The starting design is a 68-residue minibinder that lays its first strand alongside a strand of the target, a bacterial replication terminator protein, and rests its helix against the target's helices.

Target sequence: MSNKTFAEVLQDLRYGTLHDELTEKMQAVVNACISTGKAGSLTLQIKFKPGKSGELELTDTIKSTVPELEKGSSIMWATPEGNLQRQDPRQITIEGLKDIGREEYKNLKSV

Starting binder sequence: DDDKEVTFTITITVKPFKGGGGKLRLRVHVTATVTADDDNDDLLEFLLKLLQDLQVHFLISFVIALLQ

Modelled complex:
């Protein structure tokens, strides 16, 4: 029986899956930091819970902040039904009146 | 059961900056904390000693390994 270092324990968690996820997320954070010039982070949290029979349960959580370039904004309106649209629902579009309102006779000019 | 939990947290922050000559460089800051929901002195003491023994050397090596 040999004692494992803490680093060896980390590499063994979830049969190596923790290590693989950390590697992937760290690379994504670093690459995004280089490309955007913005800060990023990676957080590993391990919870140690003693069991009733003397076992120790380890649960890990990995969170990352991958910076992105800012994107443009969009302006939309919510309808009473909860849909999003690009037109103000209170704005009136008078297509039929537009034709009639320009029915100065000789609509033929628009033809 | 919740009362006995001990949490070990490592946070790695990467901040790019422009060094001399305009080359983009990365500043890496690593922090580690141990917190307990319960006064389980044996587990907390063990994790605090582990954190203290590994805080600088382990965290730097761990980050370097992840960047390779």
């Amino acid at each position: 029986m040999s004692n494992k270092t803490f680093a060896e324990v980390l590499q063994d968690l979830r049969y190596g899956t923790l290590h693989d996820e950390l590697t992937e997320k760290m690379q994504a954070v670093v690459n995004a930091c280089i490309s955007t010039g913005k800060a990023g982070s990676l957080t590993l949290q391990i919870k140690f819970k003693p069991g009733k029979s003397g076992e120790l349960e380890l649960t890990d959580t990995i969170k990352s902040t991958v910076p992105e370039l800012e994107k443009g904004s969009s302006i939309m309106w919510a309808t009473p039904e909860g849909n999003l649209q690009r037109q103000d629902p209170r704005q009136i579009t008078i297509e039929g009146l537009k034709d009639i309102g320009r029915e100065e006779y000789k609509n033929l000019k628009s033809v | 059961d919740d009362d006995k939990e001990v949490t070990f947290t490592i946070t790695i922050t990467v901040k790019p900056f422009k060094g001399g000559g305009g080359k983009l460089r990365l500043r890496v800051h690593v922090t580690a904390t141990v917190t307990a929901d319960d006064d389980n002195d044996d587990l907390l003491e063990f994790l605090l000693k582990l954190l203290q023994d590994l805080q600088v050397h382990f965290l730097i090596s761990f980050v370097i390994a992840l960047l390779q």

Every structure and outcome here reflects a computed view of the interface, not a laboratory measurement.

Binder residues Val6, Phe8, Ile10, Ile12 and Val14 form backbone hydrogen bonds with target Phe48, Ile46, Leu44, Leu42 and Gly40, respectively. The binder's second strand touches target Ile34, and its helix covers a greasy surface that includes target Phe6, Leu10, Leu22, Met26 and Val30. This design begins as the current lead.

## Design 1: D2A and L54R

What do you predict D2A and L54R do to target engagement? Probably little, so the current lead stays. Binder loop position 2 only grazes target Lys49, as either aspartate or alanine. In the binder's helix, Leu54 rests on target Phe6, whereas Arg54 finds no steady partner. That hydrophobic contact appears dispensable in this setting.

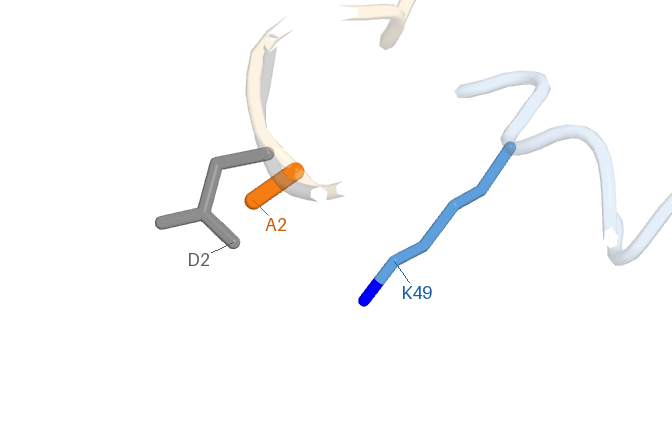
D2A near target Lys49, with the old side chain gray, the new one orange and the target blue. Here and below, any dashes link polar atoms that lie close in one sampled model; the text goes by what most predictions agree on, which may be fewer bonds.

## Design 2: I10V and H57Y

Do I10V and H57Y tend to improve or spoil binding? They are predicted to improve it, and both pass into the current lead. Binder Val10 keeps the backbone bond to target Leu44. On the helix, His57 has no lasting contact, but Tyr57 lies against target Ala7, Leu10 and Leu22 and hydrogen-bonds to target His19.

A ring tipped with a hydroxyl plausibly suits this greasy patch with a polar edge, though neither mutation is tested alone. Elsewhere, binder Phe8 moves from target Phe6 to Phe48, and binder Thr9 gains a hydrogen bond to target Gln45.

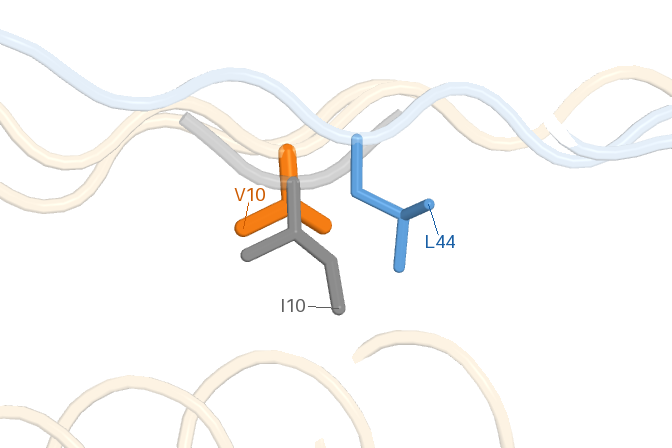
I10V beside target Leu44.

## Design 3: K4M and T13D

Would K4M and T13D damage the interface? Yes, predicted binding suffers greatly. Binder Met4 settles on target Pro50, which Lys4 only brushes, while strand position 13 stays at the fringe of target Gly40 and Ser41. Binder Ile12 loses its packing against target Met26 and Leu42. Aspartate is a poor strand former and may unsettle the pairing, though its effect cannot be separated from the methionine's.

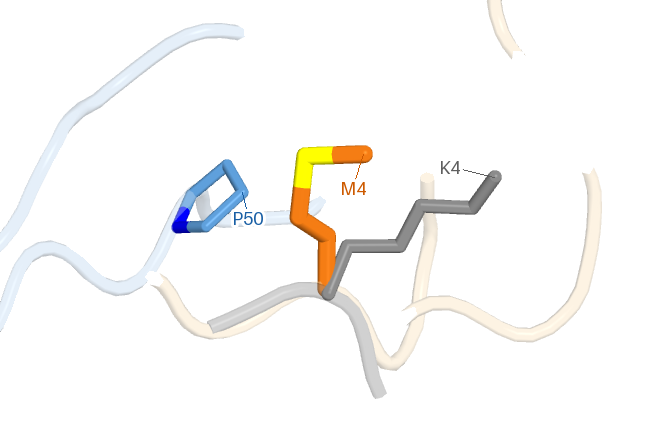
K4M beside target Pro50.

## Design 4: V6G and V14L

How would you expect engagement to respond to V6G and V14L? It probably weakens. Both strand positions keep their backbone bonds, and binder Leu14 reaches beyond target Cys33 to Val29 and Val30. However, binder Thr7, Phe8 and Ile12 each lose some packing. Flexible glycine may loosen one end of the strand, or leucine may crowd the other.

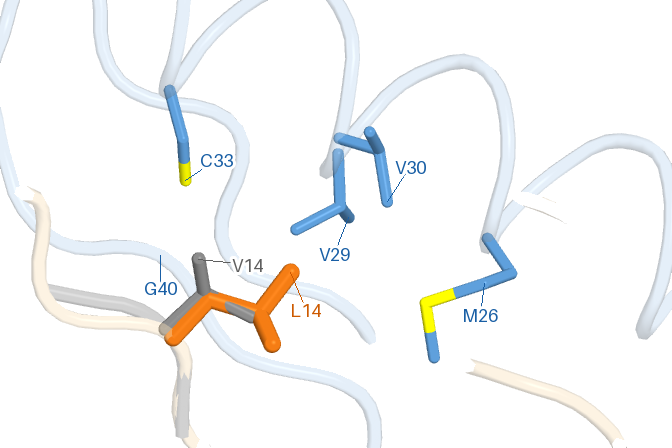
V14L among target Met26, Val29, Val30, Cys33 and Gly40.

## Design 5: V14Y and L24F

Are V14Y and L24F likely to help or hinder binding? They hinder it in the prediction. On the binder's second strand, Phe24 meets target Ile34 just as leucine does. Binder Tyr14 trades target Cys33 for Val29 and Val30, and the nearby Ile12 side chain comes away from target Met26 and Leu42. The ring may be too bulky for the strand to lie snugly.

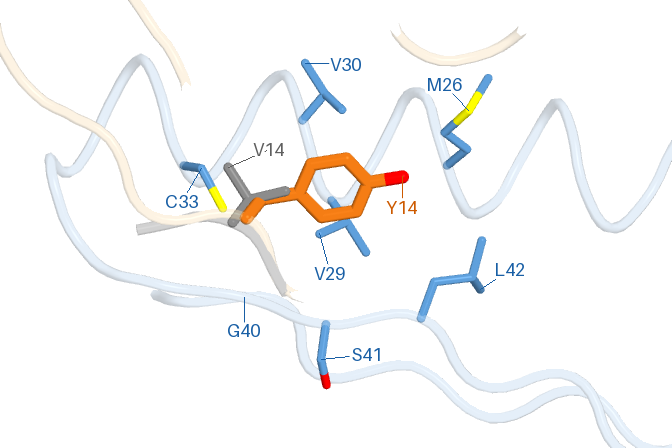
V14Y with target Met26, Val29, Val30, Cys33 and Gly40 to Leu42.

## Design 6: V6I and F8Y

Does the interface suffer from V6I and F8Y? No, predicted binding holds, and the current lead is unchanged. Binder Ile6 and Tyr8 retain the backbone bonds to target Phe48 and Ile46, and the new ring still leans on target Phe48. These conservative mutations preserve a branched strand residue and an aromatic one, which may be why little changes.

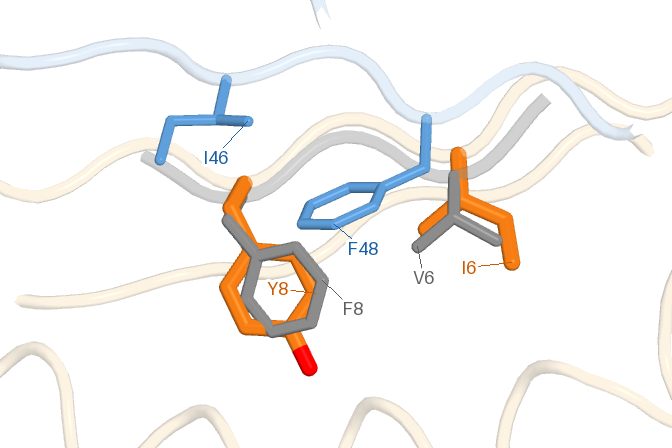
F8Y and V6I beside target Ile46 and Phe48.

## Design 7: V14W and F58M

What follows for engagement from V14W and F58M? It is predicted to be far weaker. Binder Trp14 spreads over target Met26, Val29, Val30, Ser41 and Leu42, leaving Cys33 and taking over the partners of binder Ile12. On the helix, Phe58 covers target Leu42 and Leu44, but Met58 holds on to nothing. Crowding, the missing ring or both could outweigh tryptophan's wider reach.

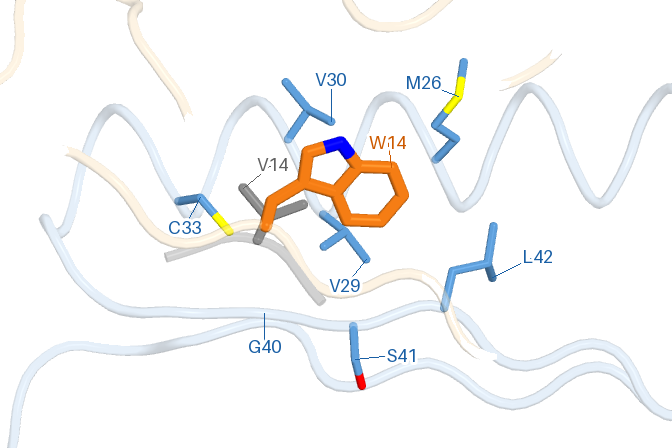
V14W with target Met26, Val29, Val30, Cys33 and Gly40 to Leu42.

## Design 8: D2A and L54K

Will D2A and L54K improve binding or spoil it? They are predicted to spoil it. Binder Ala2 remains peripheral. In the current lead, Leu54 lightly touches target Phe6, Leu10 and Leu44; Lys54 has no stable contact, and the pose shifts. A charge may be unwelcome here, but arginine is tolerated in the starting design, so the cost could depend on the particular side chain or its neighbors.

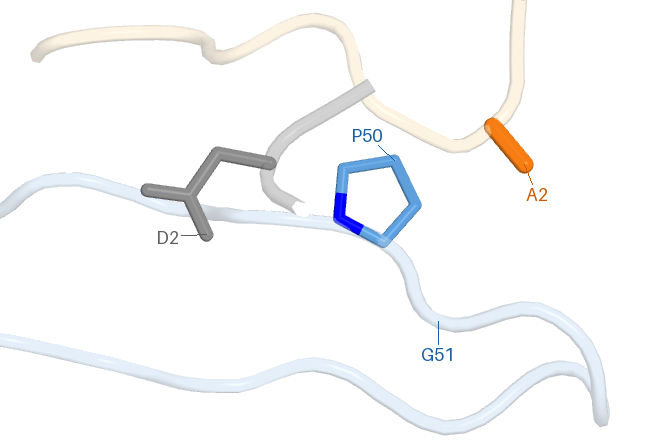
D2A near target Pro50 and Gly51, with the old binder overlaid on the new pose.

## Design 9: F8V and I12A

Do F8V and I12A harm the interface? No, binding likely holds, though the current lead stays. Binder Val8 still reaches target Phe48. Binder Ala12 gives up packing on target Met26 and Leu42 but keeps its backbone bond, while new contacts appear, including binder Leu47 with target Phe48. This suggests that lost Ile12 packing cannot by itself explain the earlier setbacks.

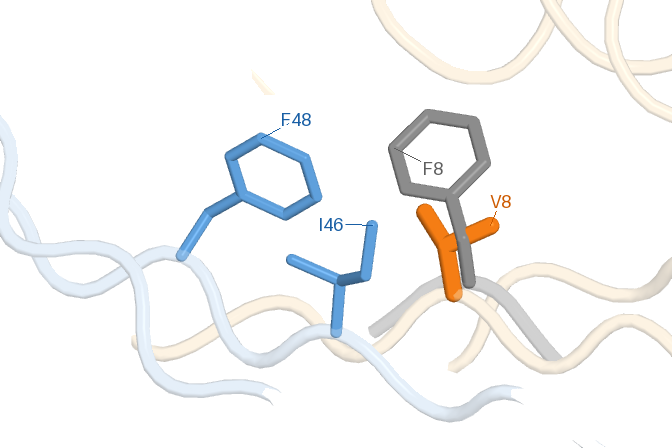
F8V beside target Ile46 and Phe48.

## Design 10: K15E and F58Y

What would you predict for engagement with K15E and F58Y? Probably a large drop. Binder strand position 15 only skims target Ala39 with either charge. Binder Tyr58 leaves target Leu42 and Leu44 for Thr5 and Phe6. Its hydroxyl may be hard to bury against the leucines, although the charge reversal could also contribute.

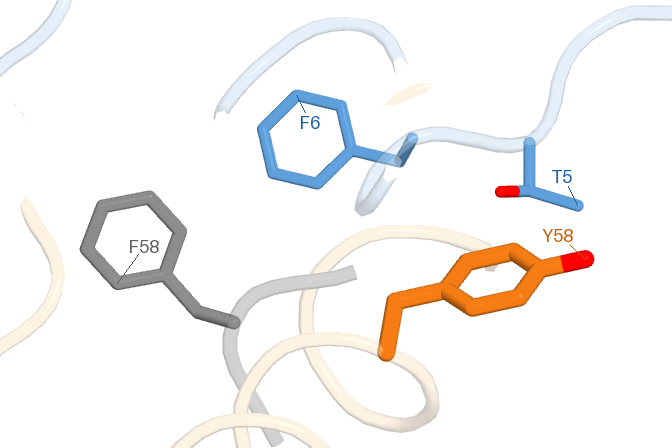
F58Y near target Thr5 and Phe6, with the old binder overlaid on the new pose.

## Design 11: L54Y and F62W

Is binding better or worse with L54Y and F62W? The prediction is worse. Along the binder's helix, Tyr54 loses leucine's light contacts, and Trp62 sits on target Leu10 and Leu22 instead of Val30. The pose shifts, and binder Thr9 loses its bond to target Gln45. The larger rings perhaps keep the helix from seating as before.

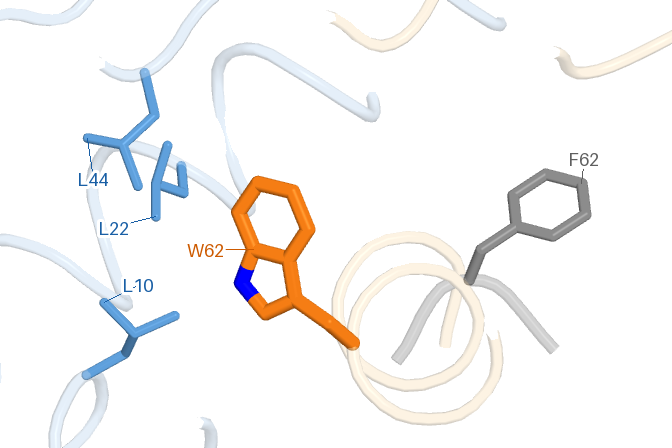
F62W near target Leu10, Leu22 and Leu44, with the old binder overlaid on the new pose.

## Design 12: F8V and A65W

Can you tell whether F8V and A65W damage the interface? Yes, binding likely suffers. Binder Val8 keeps phenylalanine's partners. Near the helix end, Ala65 nestles against target Met26, Gln27 and Val30, whereas Trp65 loses Met26, and binder Phe58 loses target Leu42. Since F8V is tolerated alongside I12A, tryptophan's bulk is the likelier cause.

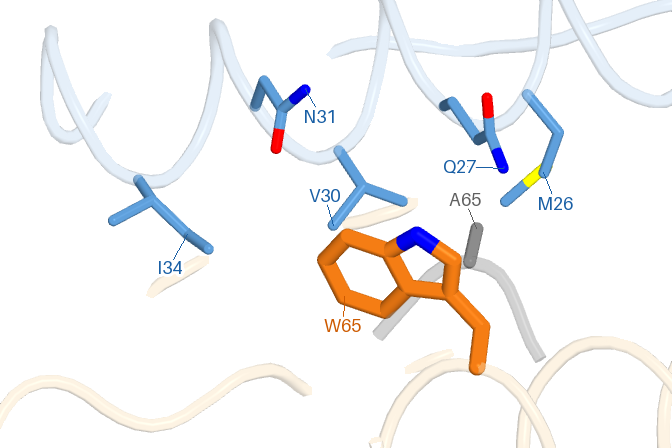
A65W among target Met26, Gln27, Val30, Asn31 and Ile34.

## Design 13: K4Q and T9K

How might K4Q and T9K affect engagement? Probably hardly at all, and neither is kept. Binder Gln4 stays on the margin of target Phe48 and Pro50. Binder Lys9 exchanges threonine's hydrogen bond with target Gln45 for contact with target Thr43. That side-chain bond seems replaceable, perhaps because water can satisfy the same groups.

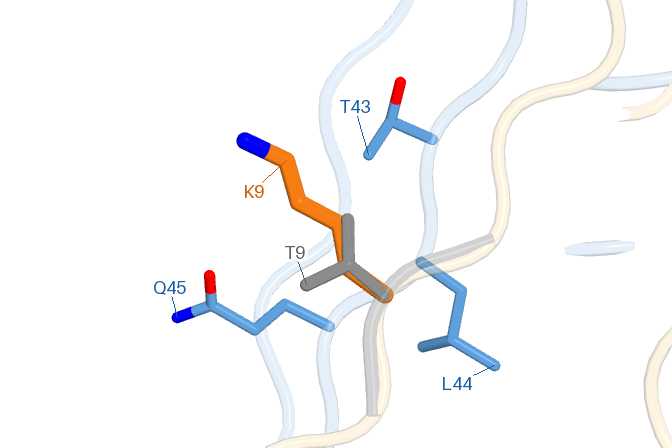
T9K beside target Thr43, Leu44 and Gln45.

## Design 14: L24M and F62L

Do L24M and F62L tend to strengthen or weaken binding? They are expected to weaken it. Binder Met24 scarcely reaches target Ile34, and Leu62 loses phenylalanine's hold on target Val30. Binder Tyr57 also parts from target Leu10. Both mutations thin the cover over neighboring turns of a target helix, a plausible reason for the decline.

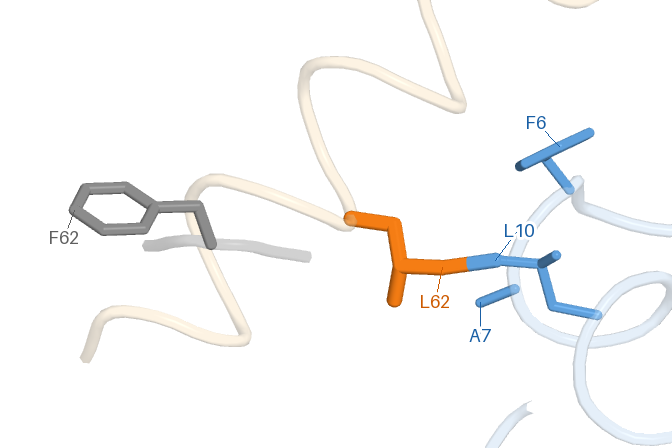
F62L with target Phe6, Ala7 and Leu10, the old binder overlaid on the new pose.

## Design 15: V14I and P16I

Would V14I and P16I hurt the interface? Yes, predicted binding suffers badly, and the pose is different. In the current lead, Pro16 fits against target Cys33, Gly37 and Lys38. Binder Ile16 instead takes over the backbone bond to target Gly40, while Ile14 pairs with target Leu42. Replacing proline frees a backbone NH, which may let the strand slip out of its former register.

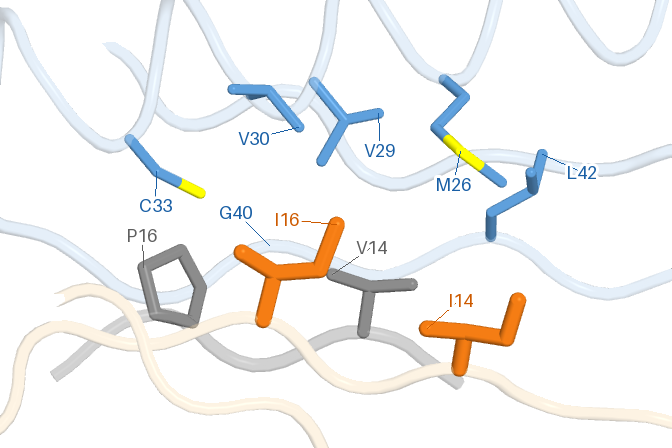
P16I and V14I with target Met26, Val29, Val30, Cys33, Gly40 and Leu42, the old binder overlaid on the new pose.

## Design 16: F8L and L50M

What consequence do you expect from F8L and L50M? Probably stronger engagement, and this design becomes the current lead. Binder Leu8 keeps the backbone bond to target Ile46 and touches target Phe6 as well as Phe48. On the helix, Met50 rests on target Phe6 as leucine does, and binder Leu43 gains target Pro50. The more flexible side chains may fit together better around the target's rings, but the credit belongs to the pair.

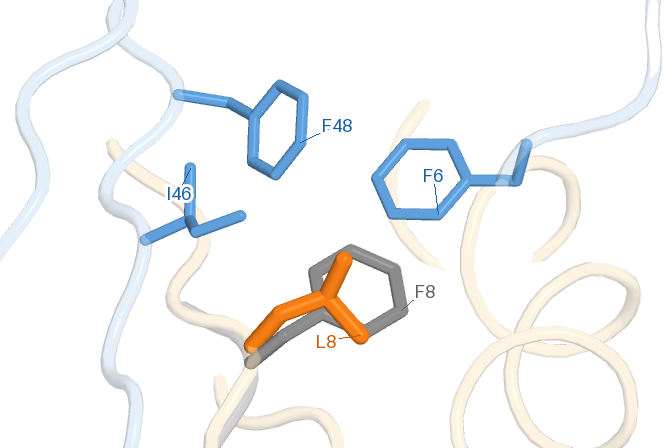
F8L among target Phe6, Ile46 and Phe48.

## What the target favors

Design 16 is the best overall. It carries F8L, I10V, L50M and H57Y, and its confidently predicted interface ranks far above the starting one.

Final binder sequence: DDDKEVTLTVTITVKPFKGGGGKLRLRVHVTATVTADDDNDDLLEFLLKMLQDLQVYFLISFVIALLQ

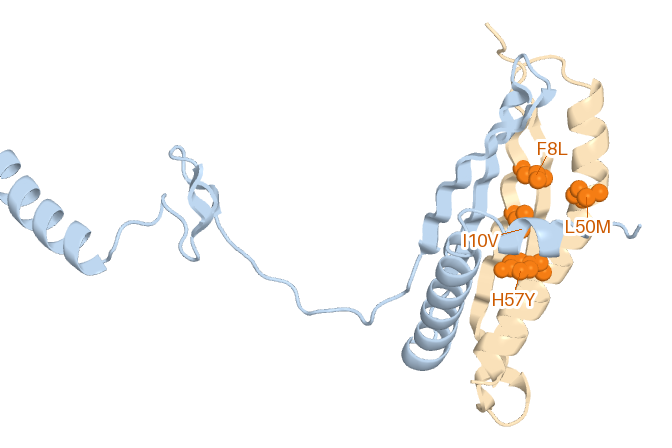
The final complex, with the target pale blue, the binder pale orange and the mutated side chains as orange spheres.

The predictions favor a binder strand paired through positions 6, 8, 10, 12 and 14, with compact Val14 and Pro16 beside target Cys33. Position 8 accepts several hydrophobic side chains, and the best design combines Leu8 with Met50 around target Phe6. On the binder's helix, they favor Tyr57 by target His19, Phe58 over target Leu42 and Leu44, Phe62 on target Val30, and a small Ala65. Binder Leu24 and Leu26 cover target Ile34, while positions 9 and 12 appear more forgiving.

Because the mutations come in pairs, the cautions for individual binder positions are inferences. The predictions argue against glycine or aspartate in the pairing strand, extra bulk at 14 or 65, and replacing Pro16, Phe58 or Phe62, and they show no gain from changing Leu54. They favor side chains that fill the target's hydrophobic patches while leaving the strand pairing in place.